Sequence Changes at the Interface Between a Nanobody and a MaoC Family Dehydratase

The target is a MaoC family dehydratase, or possibly one domain of it; proteins of this family typically act on acyl thioesters. The binder is a nanobody, a single antibody domain that contacts its target mainly through three loops, CDR1 to CDR3. Residues are numbered sequentially along each chain shown.

Target sequence: MTVIESIAGLREHVGREVAVSEWFEVKQEHIDDFAATTGDRQWIHTDPERARRESPFGTTVAHGFLTLSLLPELARQAMRVAGVRMSVNYGLNRVRFVAPVPAGAYIRGRFSLSKVEEIEGGVQAEWSVTVEREGGTKPCCVAEWLVRYYE

Starting nanobody sequence: QVQLVESGGGPVEAGGSLRLSCAASGRTDDIFAMAWFRQAPGKEREFLSVLIWDEDLTSIADSVKGRFTMSRDPAKITVYLQMNGLKPEDTAVYYCAAPKEWAGMVFSEGEDYDDWGQGTQVTVSS

In silico complex, binder last:
């Protein structure tokens, strides 16, 4: 786990990879829960038997948005910014779902700090996030993620 | 944009073999999969096979399993469809297709493919 000792200390990390999360297993039960919540029950995500017969992966795959939704948890495992009263998941600039995540795969996030800008009461950080799969050659997701840190 | 060009079609006698090729050009960096479909006169387009480029994984439709195989040449950005034991009912225009993105895609569904070749005719005589 990487600890950044203050909000002001974020600026010292701009242009660098700051943290890498632990591996997270994307289980079929995670995918099923996401499908139920969002209504996207397409067989490529929710039907392991059909996927075994008809998918070139031989398994179901996670929704791209499930992978994206995991960014806060991966970040929580990877790093902490001290002196934060409140952090806000503010938004995203650009997201690409570069490769699928098969059920049972392990993923992790790599967090690089691209930009820090002053805002009223704190800062806005732009994180360049690469989600990678264990054994994969391409990222599963790349995202420009905006987080606001308030004192 | 990806341009896809099929070749290798033509007349063949029943029981014979053909190897179709599909060469990709243009913005090929975005290709993660390539597929073969066919369409016989008066029939709906039929999924035959898909290949996932980086993993070199394939899926073959049950109707042609055991007779057709799909492969790739990564140096040429080309996929092949080897067709053995050809029957008159295999007579069709054969199409190569590539999707623009993987998210939400059902590999056997033609409407999920964005780039299509012009097709190559295969005619199997009895």

The site on the target combines two kinds of surface. Pro56 and Phe57 form a hydrophobic patch on a loop, with Glu54 just before them, while Arg133 and Lys138 supply positive charge. Close by lie the strand residue Phe97 and the loop residues Ala99 and Pro100. In the starting design, CDR2 of the nanobody covers the patch with Val50, Ile52, Leu57 and Ser59, and its Asp54 and Glu55 form salt bridges with target Lys138 and Arg133. From CDR3, Trp102 reaches the Phe97 to Pro100 stretch, and Gly104 and Val106 meet target Gln42.

No laboratory measurement supports these structures or outcomes: all are computed, and each effect is called from how a structure prediction model scores the interface.

1. The first mutant carries proline in place of Val50, in CDR2. It ranks far lower than the starting design, which remains the running best. Val50 sits against target Pro56; with proline, the model no longer places the complex with confidence. Proline is also hydrophobic, so its rigid ring, rather than any change in polarity, may be the problem.

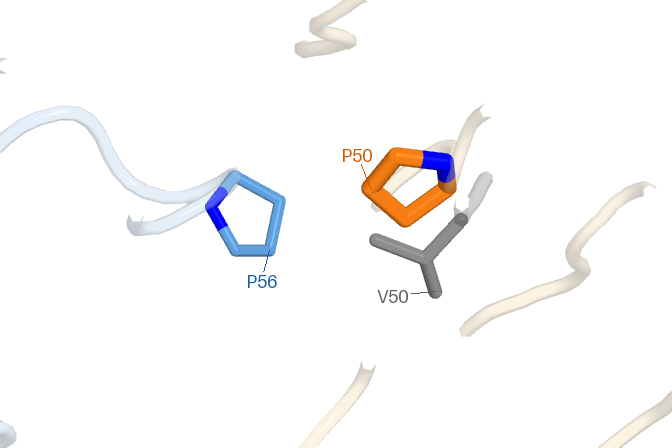
Proline in place of Val50 near target Pro56, with the old side chain in gray, the new one in orange and the target residue in blue. In every panel, a dashed line is a polar contact in that particular model; a bond that most other predictions lack is treated as absent in the text.

2. This mutant combines alanine in place of Val50, asparagine in place of Glu55 and leucine in place of Gly104. The calculation strongly disfavors it, and none of the three is kept. Before the change, Val50 contacts Pro56, Glu55 pairs with Arg133, and the backbone of Gly104 hydrogen-bonds to Gln42. No reliable pose shows what replaces these contacts. Asparagine has no charge to offer Arg133, which may contribute, but the three effects cannot be separated.

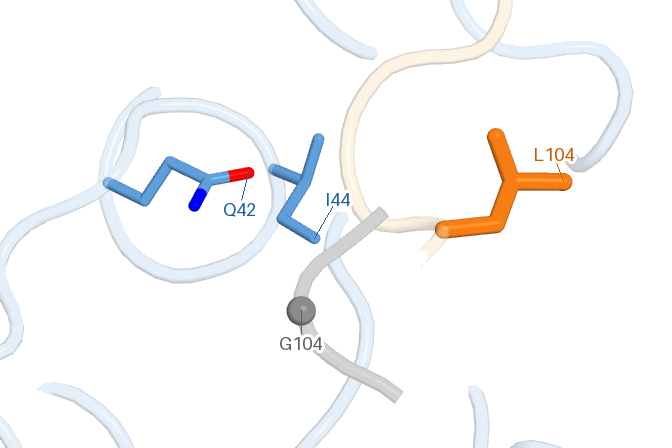
Leucine in place of Gly104, laid onto the earlier design's pose, with target Gln42 and Ile44.

3. Three larger aromatic residues enter together: phenylalanine in place of Ile52, tryptophan in place of Leu57 and tyrosine in place of Gly104. The mutant scores far below the running best, which stays unchanged. Ile52 and Leu57 both rest on target Pro56 and Phe57, and the model finds no dependable arrangement for their replacements. Crowding is a plausible cause, though the culprit among the three is unknown.

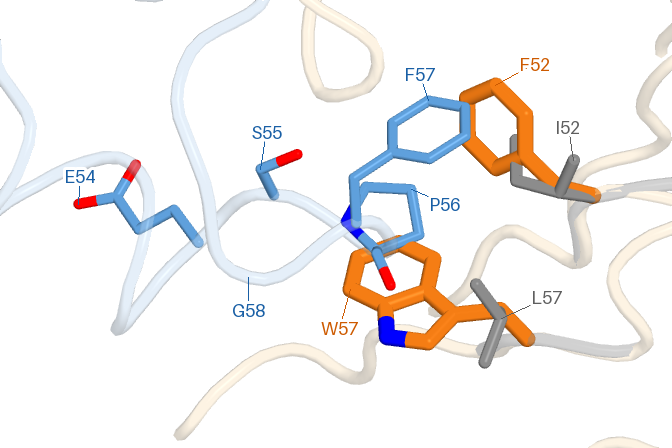
Phenylalanine in place of Ile52 and tryptophan in place of Leu57, laid onto the earlier design's pose, beside target residues Glu54 to Gly58.

4. The next mutant has tyrosine in place of Glu55, methionine in place of Leu57 and glycine in place of Trp102. Together they are predicted to destabilize the complex severely, and all are dropped. At stake are the salt bridge to Arg133, the hydrophobic contact with Pro56 and Phe57, and the broad contact of Trp102 with Gly64, Phe97, Ala99 and Pro100. Glycine has no side chain to fill the place of tryptophan, a likely but unisolated part of the loss.

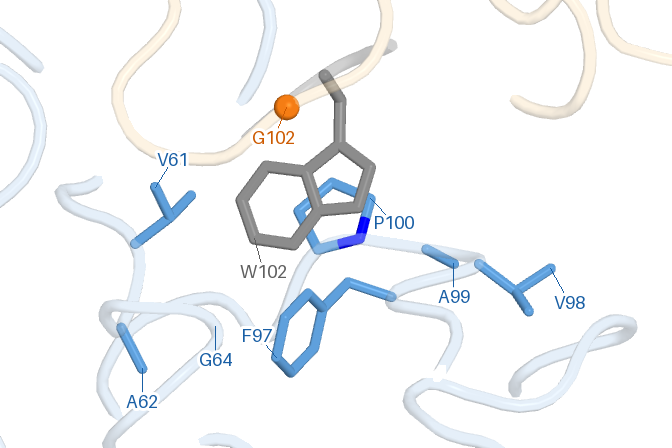
Glycine in place of Trp102, laid onto the earlier design's pose, with target Val61, Ala62, Gly64 and Phe97 to Pro100.

5. Here a single replacement puts leucine in place of Ile52. The predicted effect is negative, though less severe than in the mutants before it, and isoleucine stays. Ile52 touches target Pro56 and Phe57, and the leucine version has no trustworthy pose. The two side chains are equally hydrophobic and equal in size, so the difference may lie in their shape.

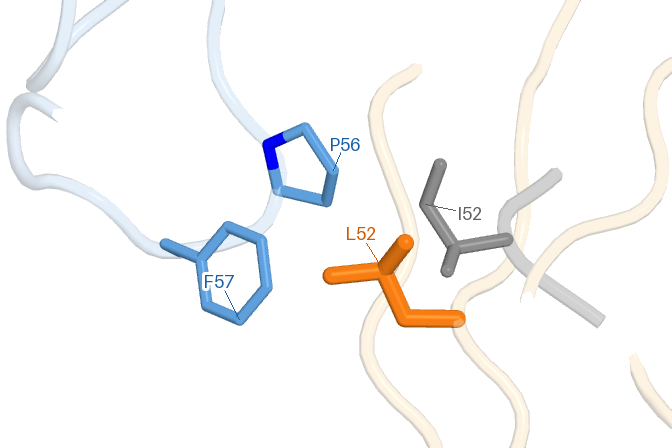
Leucine in place of Ile52 near target Pro56 and Phe57.

6. This mutant brings three CDR3 replacements: valine in place of Pro99, alanine in place of Met105 and alanine in place of Val106. It ranks higher than the starting design and becomes the running best, with all three carried forward. Residue 99 has no steady target contact before or after, and residue 105 only grazes Ile44. At 106, firm contact with Gln42 and Trp43 becomes light contact with Gln42, Trp43 and Ile44. Elsewhere, Trp102 gains Val61 but loses Gly64 and its hydrogen bond to the backbone of Phe97, Asp54 loses its packing against Lys138, and binder Asp62 now lies near the like-charged Glu54. These contacts do not explain the gain.

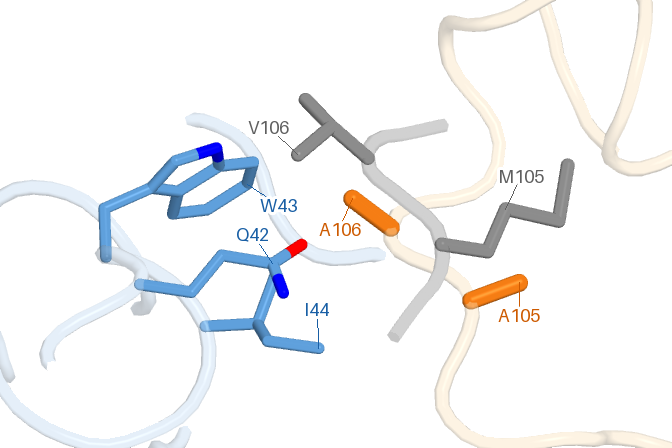
Alanine in place of Met105 and of Val106, with target Gln42, Trp43 and Ile44.

7. Serine in place of Asp29, in CDR1, is the only change here. The mutant scores below the running best, so aspartate is retained. Neither residue makes a steady contact with the target, and the contacts give no reason for the drop.

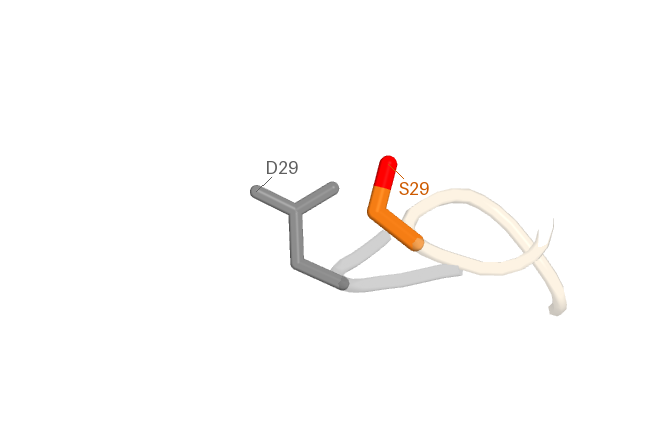
Serine in place of Asp29, with no target residue close enough to be drawn.

8. Alanine in place of Phe32, glycine in place of Glu101 and tyrosine in place of Phe107 are tried together. The result ranks far lower, and the running best stands. Phe32 lies against target Ala99 and Pro100, Glu101 brushes Arg96 and Val98, and Phe107 covers Pro56 and Phe57. The model offers no confident view of the new contacts. Glycine removes a negative charge near Arg96, which may cost something, but no single change can be blamed.

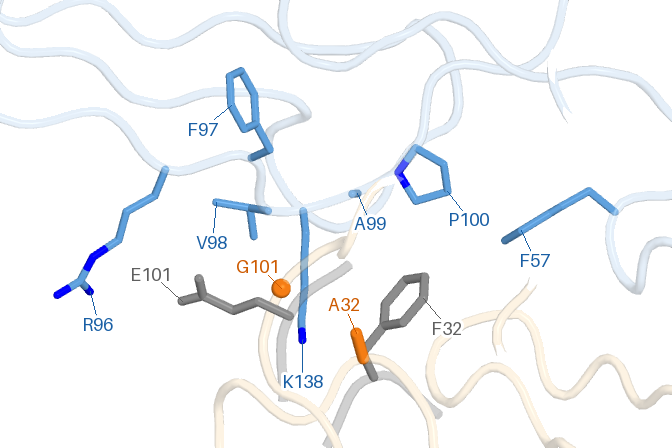
Alanine in place of Phe32 and glycine in place of Glu101, with target Phe57, Arg96 to Pro100 and Lys138.

9. Glutamine in place of Asp30, isoleucine in place of Glu55 and glutamine in place of Trp102 make up this mutant. It is strongly disfavored by the calculation, and nothing is carried forward. Asp30 only skims Lys138, but Glu55 holds its salt bridge with Arg133, and Trp102 rests on Val61, Ala99 and Pro100 while its backbone bonds to that of Val98. Isoleucine cannot pair with arginine, and glutamine is smaller and more polar than tryptophan; either loss could matter.

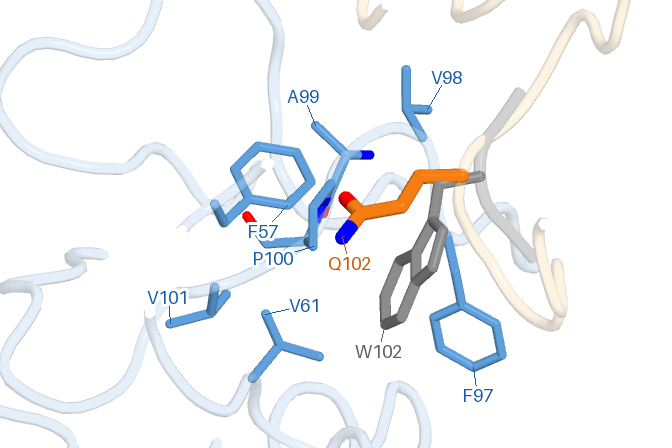
Glutamine in place of Trp102, laid onto the earlier design's pose, with target Phe57, Val61, Phe97 to Pro100 and Val101.

10. Serine in place of Asp29 returns, now alongside glycine in place of Ala103 and aspartate in place of Glu109. The trio is predicted to stabilize the complex, and this mutant becomes the running best with all three changes. Ser29 lightly touches Lys138, and residue 109 still has no steady contact. Gly103, where alanine only grazed Phe97, forms a backbone-to-backbone hydrogen bond with it, and Trp102 regains contact with Phe97. Because the serine alone scores lower in mutant 7, the gain probably depends on its partners, perhaps on the new bond at 103.

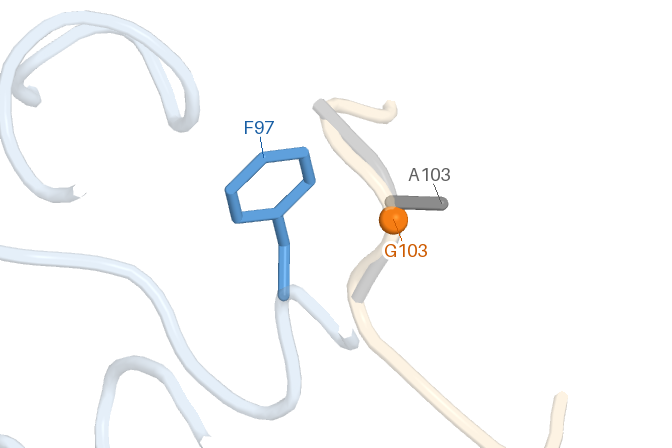
Glycine in place of Ala103 beside target Phe97.

11. A single replacement places leucine in place of Phe32. The mutant scores far above the previous running best and takes over that role. Phe32 sits against target Ala99 and Pro100, whereas Leu32 lies against Lys138. Trp102 gives up its packing on Phe97, and Phe107 its contact with Phe57. On contacts alone this looks like a loss, so the size of the gain remains unexplained.

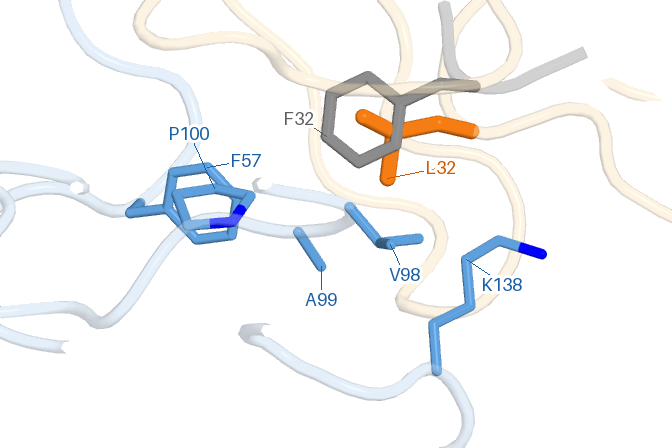
Leucine in place of Phe32, with target Phe57, Val98, Ala99, Pro100 and Lys138.

12. Proline in place of Gly110, near the end of CDR3, is tested alone. The predicted effect is close to nil, and glycine is kept. Neither residue has a steady target contact, which fits the flat result.

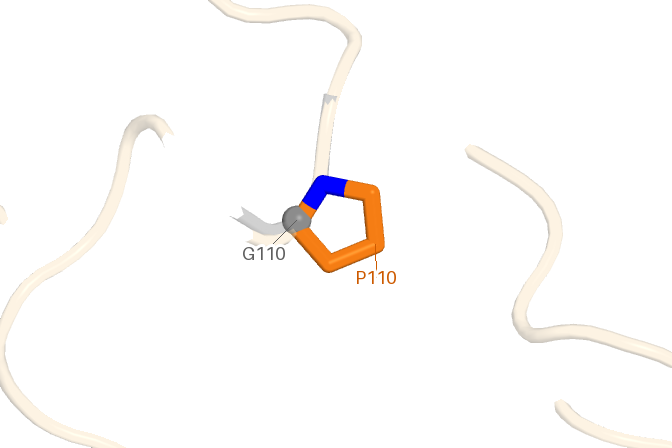
Proline in place of Gly110, with no target residue close enough to be drawn.

13. Leucine in place of Ser59, tryptophan in place of Gly104 and leucine in place of Ala106 are introduced together. The mutant ranks far below the running best and is set aside. The Ser59 side chain hydrogen-bonds to the backbone of target Glu54 and also touches Pro56; Gly104 and Ala106 lie lightly along Gln42 and Ile44, with Ala106 also near Trp43. Leucine cannot make the serine's hydrogen bond, one possible cause among three.

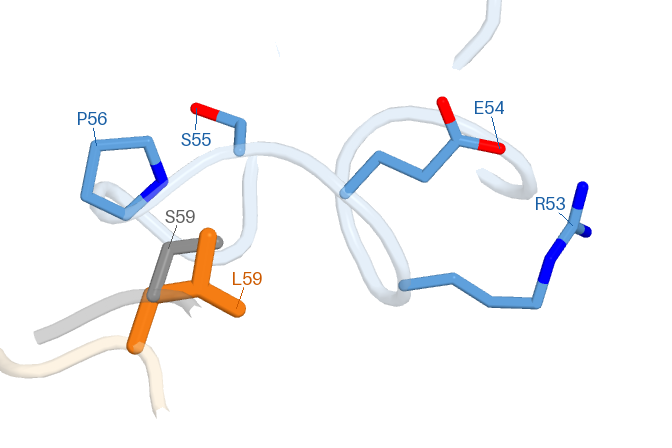
Leucine in place of Ser59, with target Arg53, Glu54, Ser55 and Pro56.

14. Position 50 is changed once more, with leucine in place of Val50 and nothing else. The calculation disfavors it heavily, and valine remains. The contact at stake is again Pro56, and again no reliable pose emerges. Leucine keeps the hydrophobic character but is larger, so the space here may be tight.

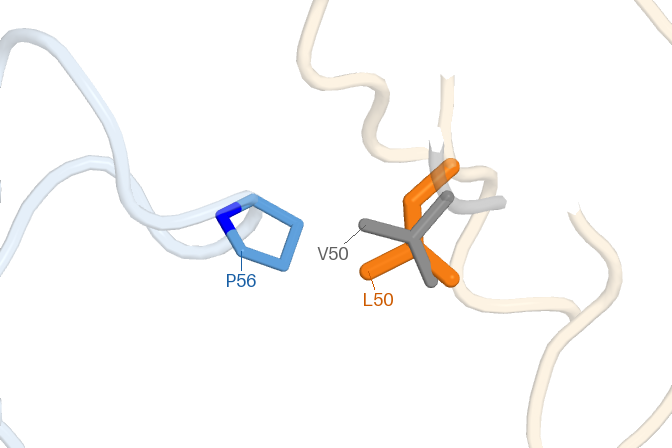
Leucine in place of Val50 near target Pro56.

15. The mutant joins lysine in place of Leu57, proline in place of Val99 and proline in place of Ala106. It scores far below the running best, and none of its changes is adopted. Leu57 covers target Pro56 and Phe57, Val99 has no steady contact, and Ala106 only skims Gln42, Trp43 and Ile44. A charged lysine suits a hydrophobic patch poorly, which may contribute, but the prolines could be equally responsible.

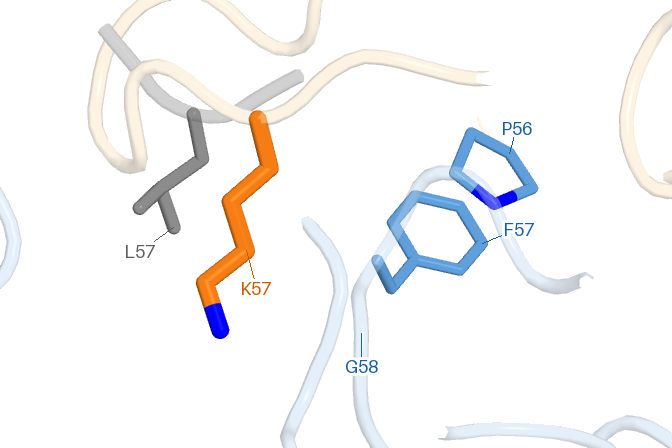
Lysine in place of Leu57, with target Pro56, Phe57 and Gly58.

The overall best design is therefore mutant 11, which ranks far above the starting design and has a confidently predicted interface.

Final nanobody sequence: QVQLVESGGGPVEAGGSLRLSCAASGRTSDILAMAWFRQAPGKEREFLSVLIWDEDLTSIADSVKGRFTMSRDPAKITVYLQMNGLKPEDTAVYYCAAVKEWGGAAFSDGEDYDDWGQGTQVTVSS

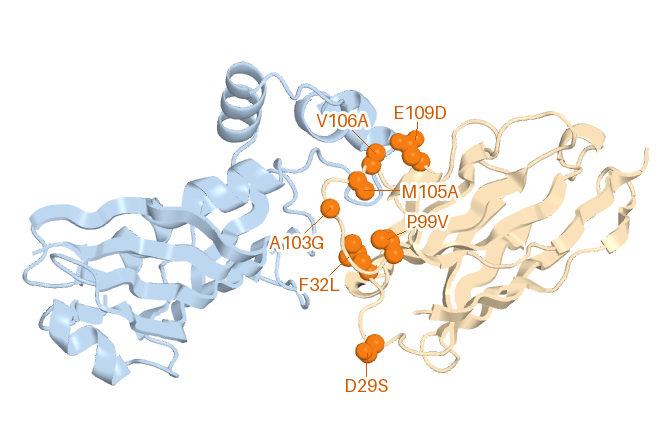
The whole final complex, with the target in pale blue, the binder in pale orange and the side chains that differ from the start as orange spheres.

What the predictions favor at this site is a snug hydrophobic CDR2 flanked by negative charge. Against target Pro56 and Phe57, they favor valine at 50 and isoleucine at 52: even leucine, tried alone, lowers the ranking at either position. Leucine at 57 and serine at 59 also appear worth keeping, although their replacements were tested only in combinations. Acidic residues suit the positive side of the site: Glu55 pairs with Arg133, Asp54 with Lys138 and, in the final design, Glu101 with Arg96. Every mutant that removes Glu55 ranks far lower, always with other changes present.

In CDR3, a large aromatic residue at 102 fits beside Val61, Ala99 and Pro100, and glycine or glutamine there appears only in failing combinations. Small residues at 103 and 106 belong to mutants that rank higher, while bulky side chains at 104 occur only in ones that rank far lower. At 32, leucine is clearly favored over phenylalanine. The advice is to avoid bulk at 50 and 104, to avoid losing the acidic residues that face the arginines and Lys138, and to expect little from proline at 110. Position 29 adds a caution: the same serine lowers the ranking alone yet forms part of a mutant that raises it, so a replacement is best judged in its sequence context.